Q: Which surface does this binder cover? The target is a response regulator receiver domain protein from Microvirga lotononidis, possibly one domain of it: MGSSLPCNVLIVEDEVMISMLIHDMLHEQGCGIVGPVTSLDQALLLATQSAIDVALLDINVGGSSIYPVADMLRSRNIPFVFYSGHDSNILPSRFQDTLMLRKPFSRQDLVAKLDEALGVER
The binder is a nanobody, numbered sequentially along the chain shown, and it starts as: QVQLVQSGGGLVQAGGSLRLSCAASVRNVRIFRRGWYRQAPGKQRELVADISGNGNANYADSGKGRFTISRDNAKNTVYLQMNRLKPEDTAVYYCHALSLDKDLPDAWGQGTQVTVSS

A: It covers a patch where the target's chain ends meet. CDR1 does most of the work: binder I31 pairs backbone to backbone with target E121, F32 rests on C7, D53 and L118, R30 reaches Q29 and D115, and R34 forms a salt bridge with E121. CDR2 adds hydrogen bonds to the backbone of A117 and N77, framework R71 also pairs with E121, and CDR3 touches C7 and G30. Structures and outcomes alike are computed: each effect reflects an interface score from a structure prediction model, and no experiment has confirmed it.

Q: Trial 1 combines I31->S in CDR1 with D106->Y in CDR3. What happens?

A: The pair is strongly disfavored by the calculation, so the parent sequence stays as it is. I31 had both its backbone pairing and side-chain contact with E121, while D106 had no steady contact. The model finds no confident placement for the double mutant, so new contacts can't be read. Serine's loss of greasy bulk may matter, but the trial cannot separate the two mutations.

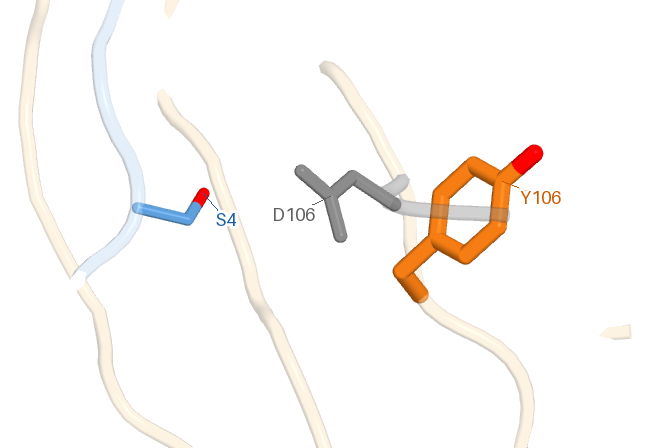
D106->Y modelled on the parent's pose, with the old side chain in gray, the new one in orange and target residue S4 in blue. These views use one predicted model apiece and draw its polar contacts as dashes; only those that persist from model to model count as bonds in the text.

Q: Trial 2 is R34->K, in CDR1. Does a like-charged swap hold up?

A: No, computed binding goes down sharply, and the parent sequence is kept. R34 lies against E121 and forms a salt bridge with it. Lysine is also positive, yet the predicted pose is no longer confident. Charge alone therefore seems insufficient here; arginine's larger, flatter charged group may be part of the difference.

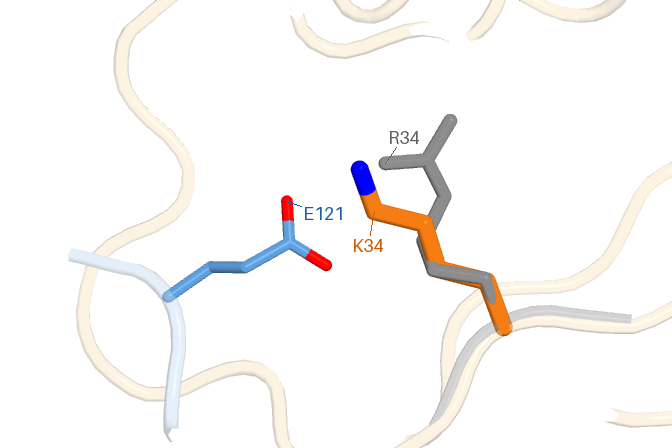
R34->K modelled on the parent's pose, beside target residue E121.

Q: Trial 3 is V29->L, a slightly larger greasy residue in CDR1. How does it fare?

A: It is heavily disfavored by the calculation and not carried forward. V29 only grazes E121 and R122, and the mutant has no reliable pose. The contacts don't explain so large a drop; the added bulk may disturb the loop.

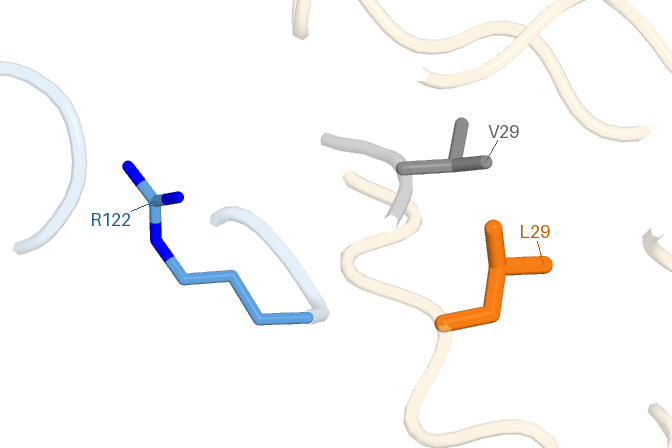
V29->L modelled on the parent's pose, near target residue R122.

Q: Trial 4 joins two CDR1 mutations, I31->G and R34->K. What does the model say?

A: Computed binding goes down by a large margin, and the parent sequence is unchanged. Both original residues contact E121, and the model can't place the double mutant with confidence. R34->K is already strongly disfavored alone, so this trial says little about glycine at 31.

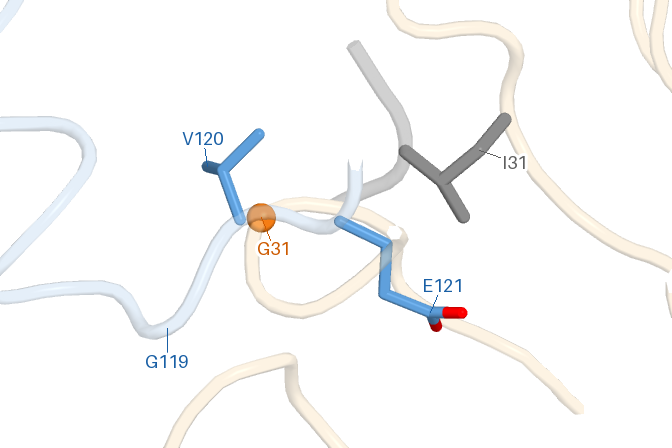
I31->G modelled on the parent's pose, with target residues G119, V120 and E121.

Q: Trial 5 is F32->P, at the CDR1 position resting on C7, D53 and L118. What is the effect?

A: A large fall in computed binding, so F32 stays. No trustworthy pose emerges. Proline lacks the aromatic ring that covers those three target residues, and its rigid backbone may also upset the loop.

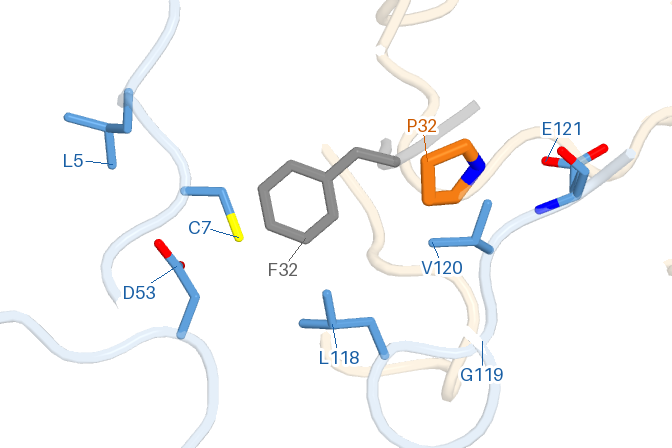
F32->P modelled on the parent's pose, with target residues L5, C7, D53, L118, G119, V120 and E121.

Q: Trial 6 is I31->M, which keeps the side chain greasy. Is that enough?

A: Not by this calculation, which strongly disfavors it; the parent sequence stands. I31 pairs with E121 through its backbone and touches it with its side chain, but with methionine the pose becomes uncertain. Greasiness alone appears not to suffice, perhaps because methionine is longer and unbranched.

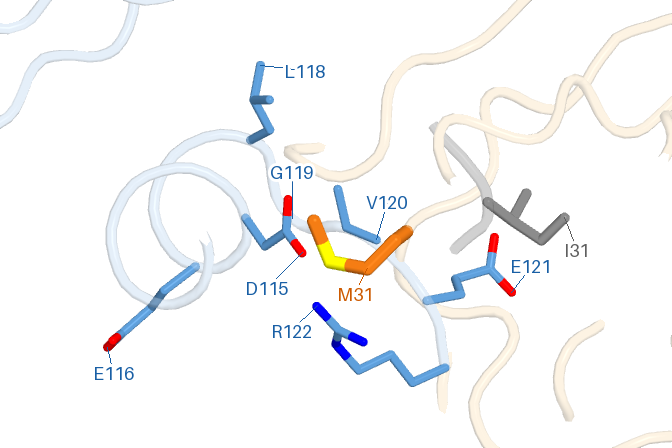
I31->M modelled on the parent's pose, with target residues D115, E116, L118, G119, V120, E121 and R122.

Q: Trial 7 is L98->R, in CDR3, where the leucine has no steady target contact. What changes?

A: The mutation is favored by the calculation, and L98->R joins the parent sequence. R98 forms a salt bridge with target D53, and nearby L100 now also touches L118. A likely reason is charge: a positive side chain answers an acidic residue where leucine offered nothing.

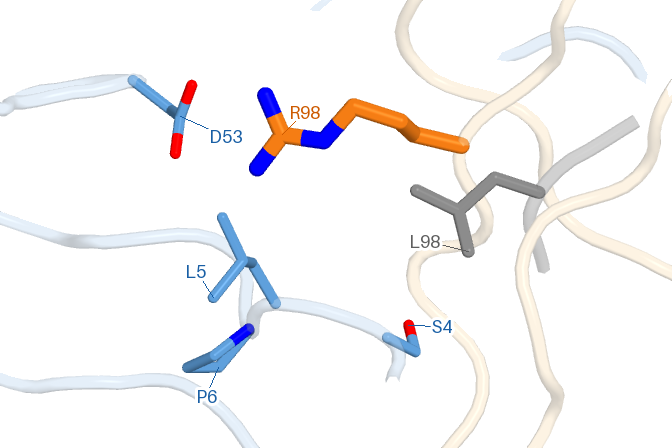
L98->R beside target residues S4, L5, P6 and D53.

Q: Trial 8 is L100->R, two residues along CDR3. This leucine does have contacts, on C7 and L118. What does arginine do?

A: Computed binding goes up by a large margin, and L100->R is carried forward. R100 keeps C7, gives up L118, and gains a salt bridge with D115 plus a hydrogen bond to Q29. Opposite charges plausibly drive the gain. Elsewhere, F32 picks up V120, G53 pairs backbone to backbone with G119, and R30 moves away from the like-charged R122.

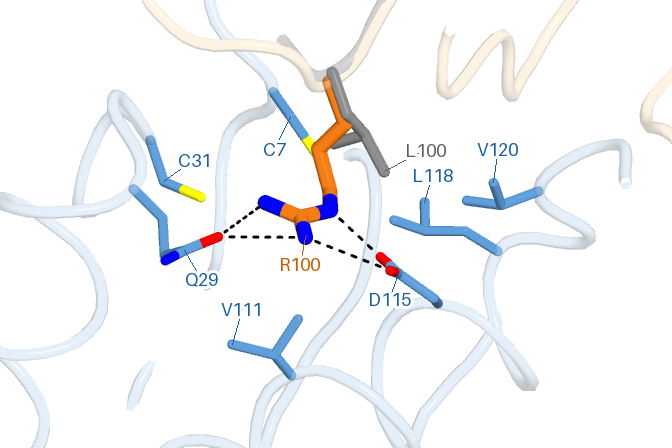
L100->R with target residues C7, Q29, C31, V111, D115, L118 and V120.

Q: Trial 9 is F32->H, swapping one ring for a smaller, more polar one. How does it compare?

A: It is disfavored, plainly though not drastically, and the parent sequence keeps F32. The histidine still touches D53 and L118 but loses C7 and V120, and R34 loses its salt bridge with E121. R98 gains a hydrogen bond to the backbone of L5, which doesn't make up the difference. Histidine's polarity probably suits this partly greasy spot less well.

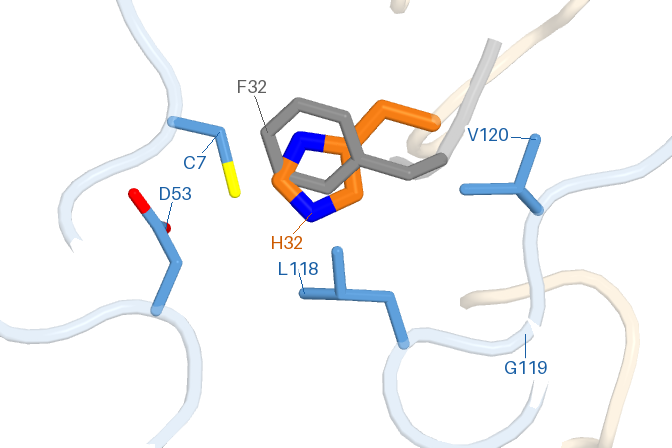
F32->H with target residues C7, D53, L118, G119 and V120.

Q: Trial 10 is G53->L, in CDR2, where the glycine pairs backbone to backbone with G119. What does a side chain do there?

A: Computed binding goes down sharply, so G53 remains. The model offers no dependable pose. Leucine's bulk may crowd a place where glycine lets the two backbones come close.

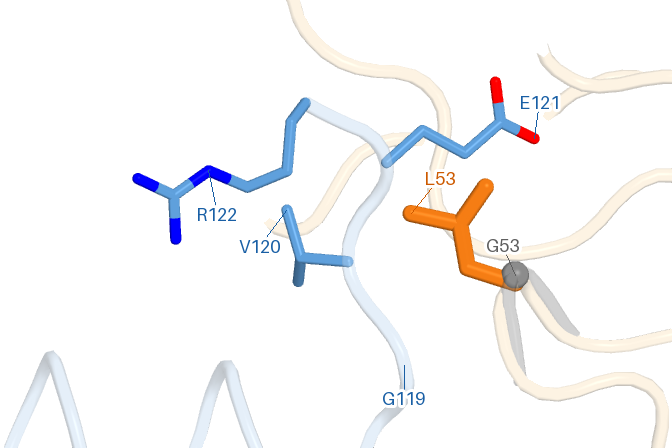
G53->L modelled on the parent's pose, with target residues G119, V120, E121 and R122.

Q: Trial 11 is F32->D, which puts a negative charge at that CDR1 position. What follows?

A: It is strongly disfavored by the calculation, and the parent sequence is retained. F32 touches C7, D53, L118 and V120; with aspartate, the predicted placement is not confident. An acid facing acidic D53, in place of a greasy ring, is a plausible cause.

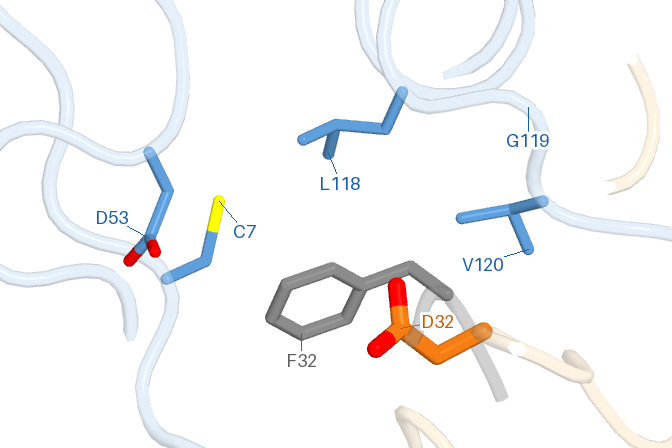
F32->D with target residues C7, D53, L118, G119 and V120.

Q: Trial 12 pairs I31->T in CDR1 with D106->N in CDR3. What is the outcome?

A: A large drop in computed binding, so neither mutation is adopted. I31 holds E121, while D106 merely grazes S3 and S4. The double mutant has no confident pose. Threonine is branched like isoleucine but more polar, which may count against it, though the trial doesn't isolate either mutation.

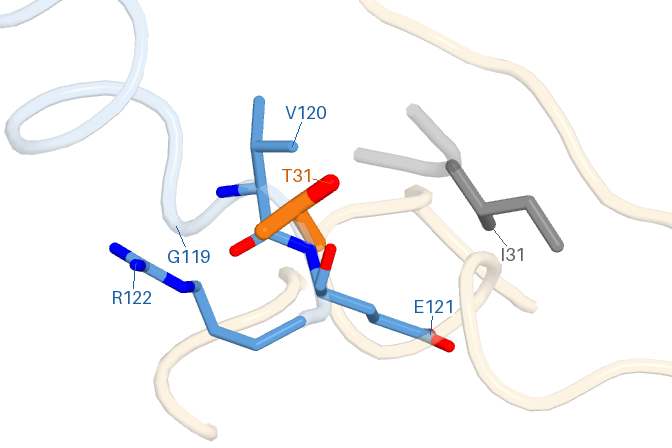
I31->T modelled on the parent's pose, with target residues G119, V120, E121 and R122.

Q: Trial 13 combines G53->Y in CDR2 with L104->F in CDR3. Does the model accept this pair?

A: It strongly disfavors it, and the parent sequence stays put. This time the pose is readable. Y53 keeps the backbone pairing with G119 and even touches E121, but I31 and R71 lose their packing against E121, and N54 loses a hydrogen bond to the backbone of E116. F104 has no steady contact, where L104 had a slight one with S4. Tyrosine's bulk may push neighbors away, but the blame can't be divided.

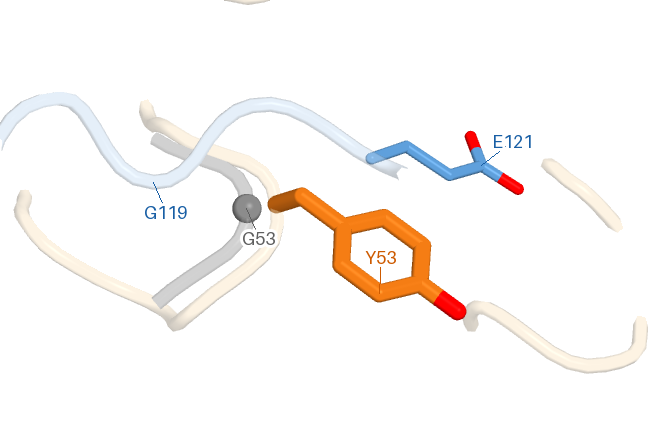
G53->Y with target residues G119 and E121.

Q: Trial 14 joins V29->A in CDR1 and L104->N in CDR3. Both original residues make only slight contacts, with E121 and S4. What happens?

A: The pair is favored by the calculation, and both mutations enter the parent sequence. Neither new residue has a steady contact. K102 gains a hydrogen bond to the backbone of E28, while R30 loses V120 and R100 loses its hydrogen bond to Q29. That mixed exchange doesn't clearly explain the gain, and the credit can't be split.

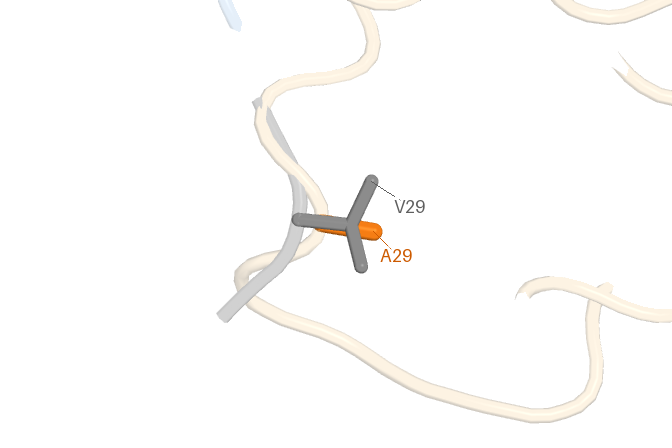
V29->A, with no target residue close enough to be drawn.

Q: Trial 15 is N54->D, in CDR2, where the asparagine rests on G119. Does the added charge matter?

A: Hardly: computed binding is essentially unchanged, and the parent sequence keeps N54. D54 touches G119 more lightly. The two side chains are nearly the same size, which may be why so little shifts.

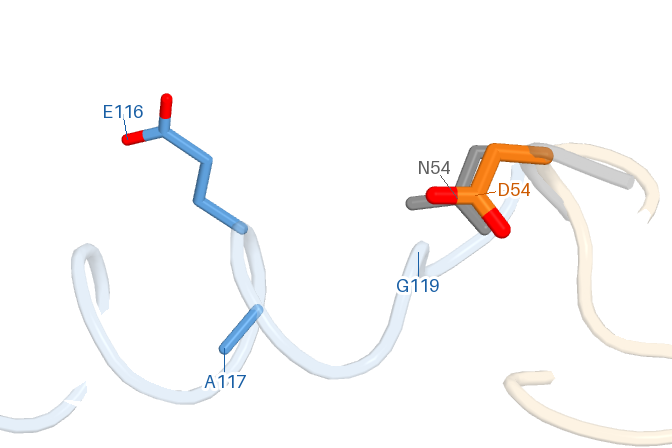
N54->D with target residues E116, A117 and G119.

Q: Trial 16 changes two CDR1 neighbors, I31->L and F32->S. What is predicted?

A: Computed binding goes down heavily, and neither mutation is kept. I31 serves E121, and F32 covers C7, D53, L118 and V120; the double mutant yields no confident pose. Serine's lack of a ring is a likely factor, and leucine's own effect stays hidden.

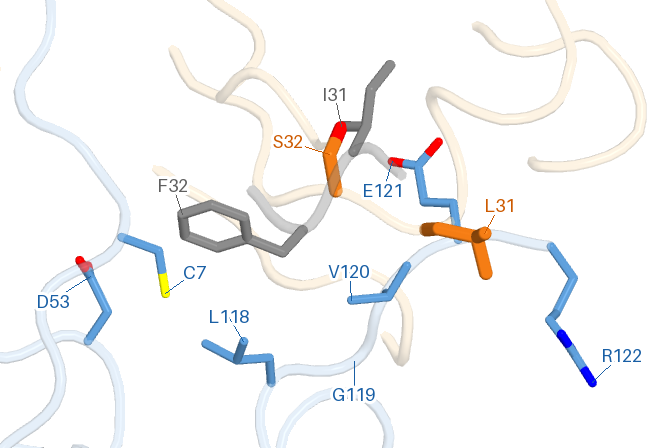
I31->L and F32->S modelled on the parent's pose, with target residues C7, D53, L118, G119, V120, E121 and R122.

Q: Trial 17 is R30->W, at the CDR1 arginine that hydrogen-bonds to Q29. Can a large aromatic ring replace it?

A: The calculation strongly disfavors it, so R30 stays. W30 only skims Q29 and V120. R27 gains contacts with R122, but N56 and A57 lose their hydrogen bonds to N77, and R71 loses its packing on E121. Tryptophan has bulk but not arginine's charge or hydrogen-bonding capacity, which may explain part of the fall.

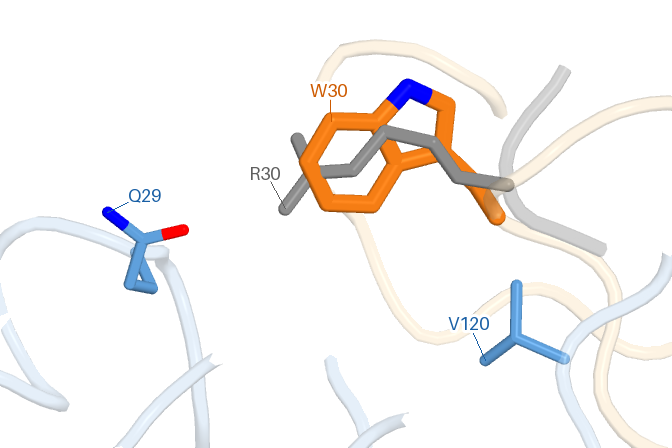
R30->W with target residues Q29 and V120.

Q: Trial 18 is I31->Q, a long polar side chain beside E121. How does it do?

A: Computed binding goes down by a large margin, and the parent sequence keeps I31. The model reaches no confident pose. Polarity is a plausible problem where isoleucine had a greasy contact.

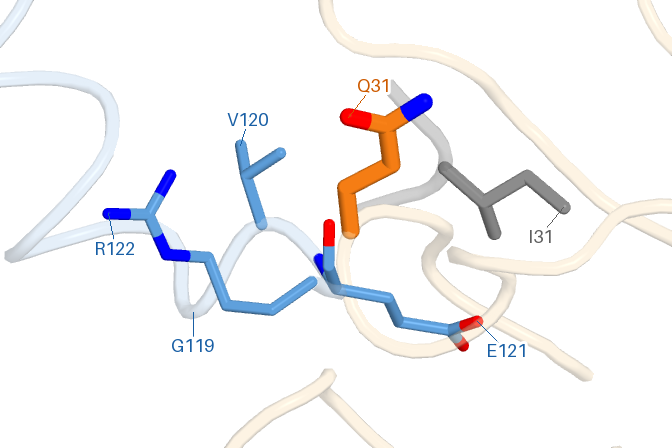
I31->Q modelled on the parent's pose, with target residues G119, V120, E121 and R122.

Q: Which design comes out best overall?

A: The parent sequence as it now stands, carrying V29->A, L98->R, L100->R and L104->N. Its computed binding is far above the start's, and its predicted interface is confident: QVQLVQSGGGLVQAGGSLRLSCAASVRNARIFRRGWYRQAPGKQRELVADISGNGNANYADSGKGRFTISRDNAKNTVYLQMNRLKPEDTAVYYCHARSRDKDNPDAWGQGTQVTVSS

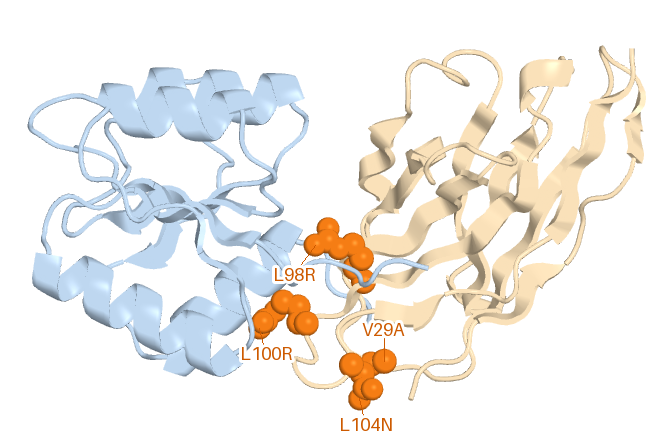
The whole final complex, target in pale blue and binder in pale orange, with the side chains that differ from the start as orange spheres.

Q: So what does this target want from a binder?

A: The predictions favor positive side chains facing its acidic residues. Arginine at 98 answers D53, and arginine at 100 answers D115; each was favored on its own. Arginine at 34 pairs with E121, and lysine is a poor substitute. Arginine at 30 is worth keeping for Q29.

Position 32 calls for phenylalanine, a greasy ring over C7, L118 and V120 beside D53. Histidine is the mildest loss; proline and aspartate cost far more, as does serine in a paired trial. Position 31 favors isoleucine against E121: methionine and glutamine fail alone, while serine, glycine, threonine and leucine were tried only in company.

Keep glycine at 53, next to G119: leucine is strongly disfavored, and so is tyrosine, though only alongside L104->F. Position 54 tolerates asparagine or aspartate. At 29, avoid leucine; alanine is acceptable together with asparagine at 104, but their separate effects remain unknown.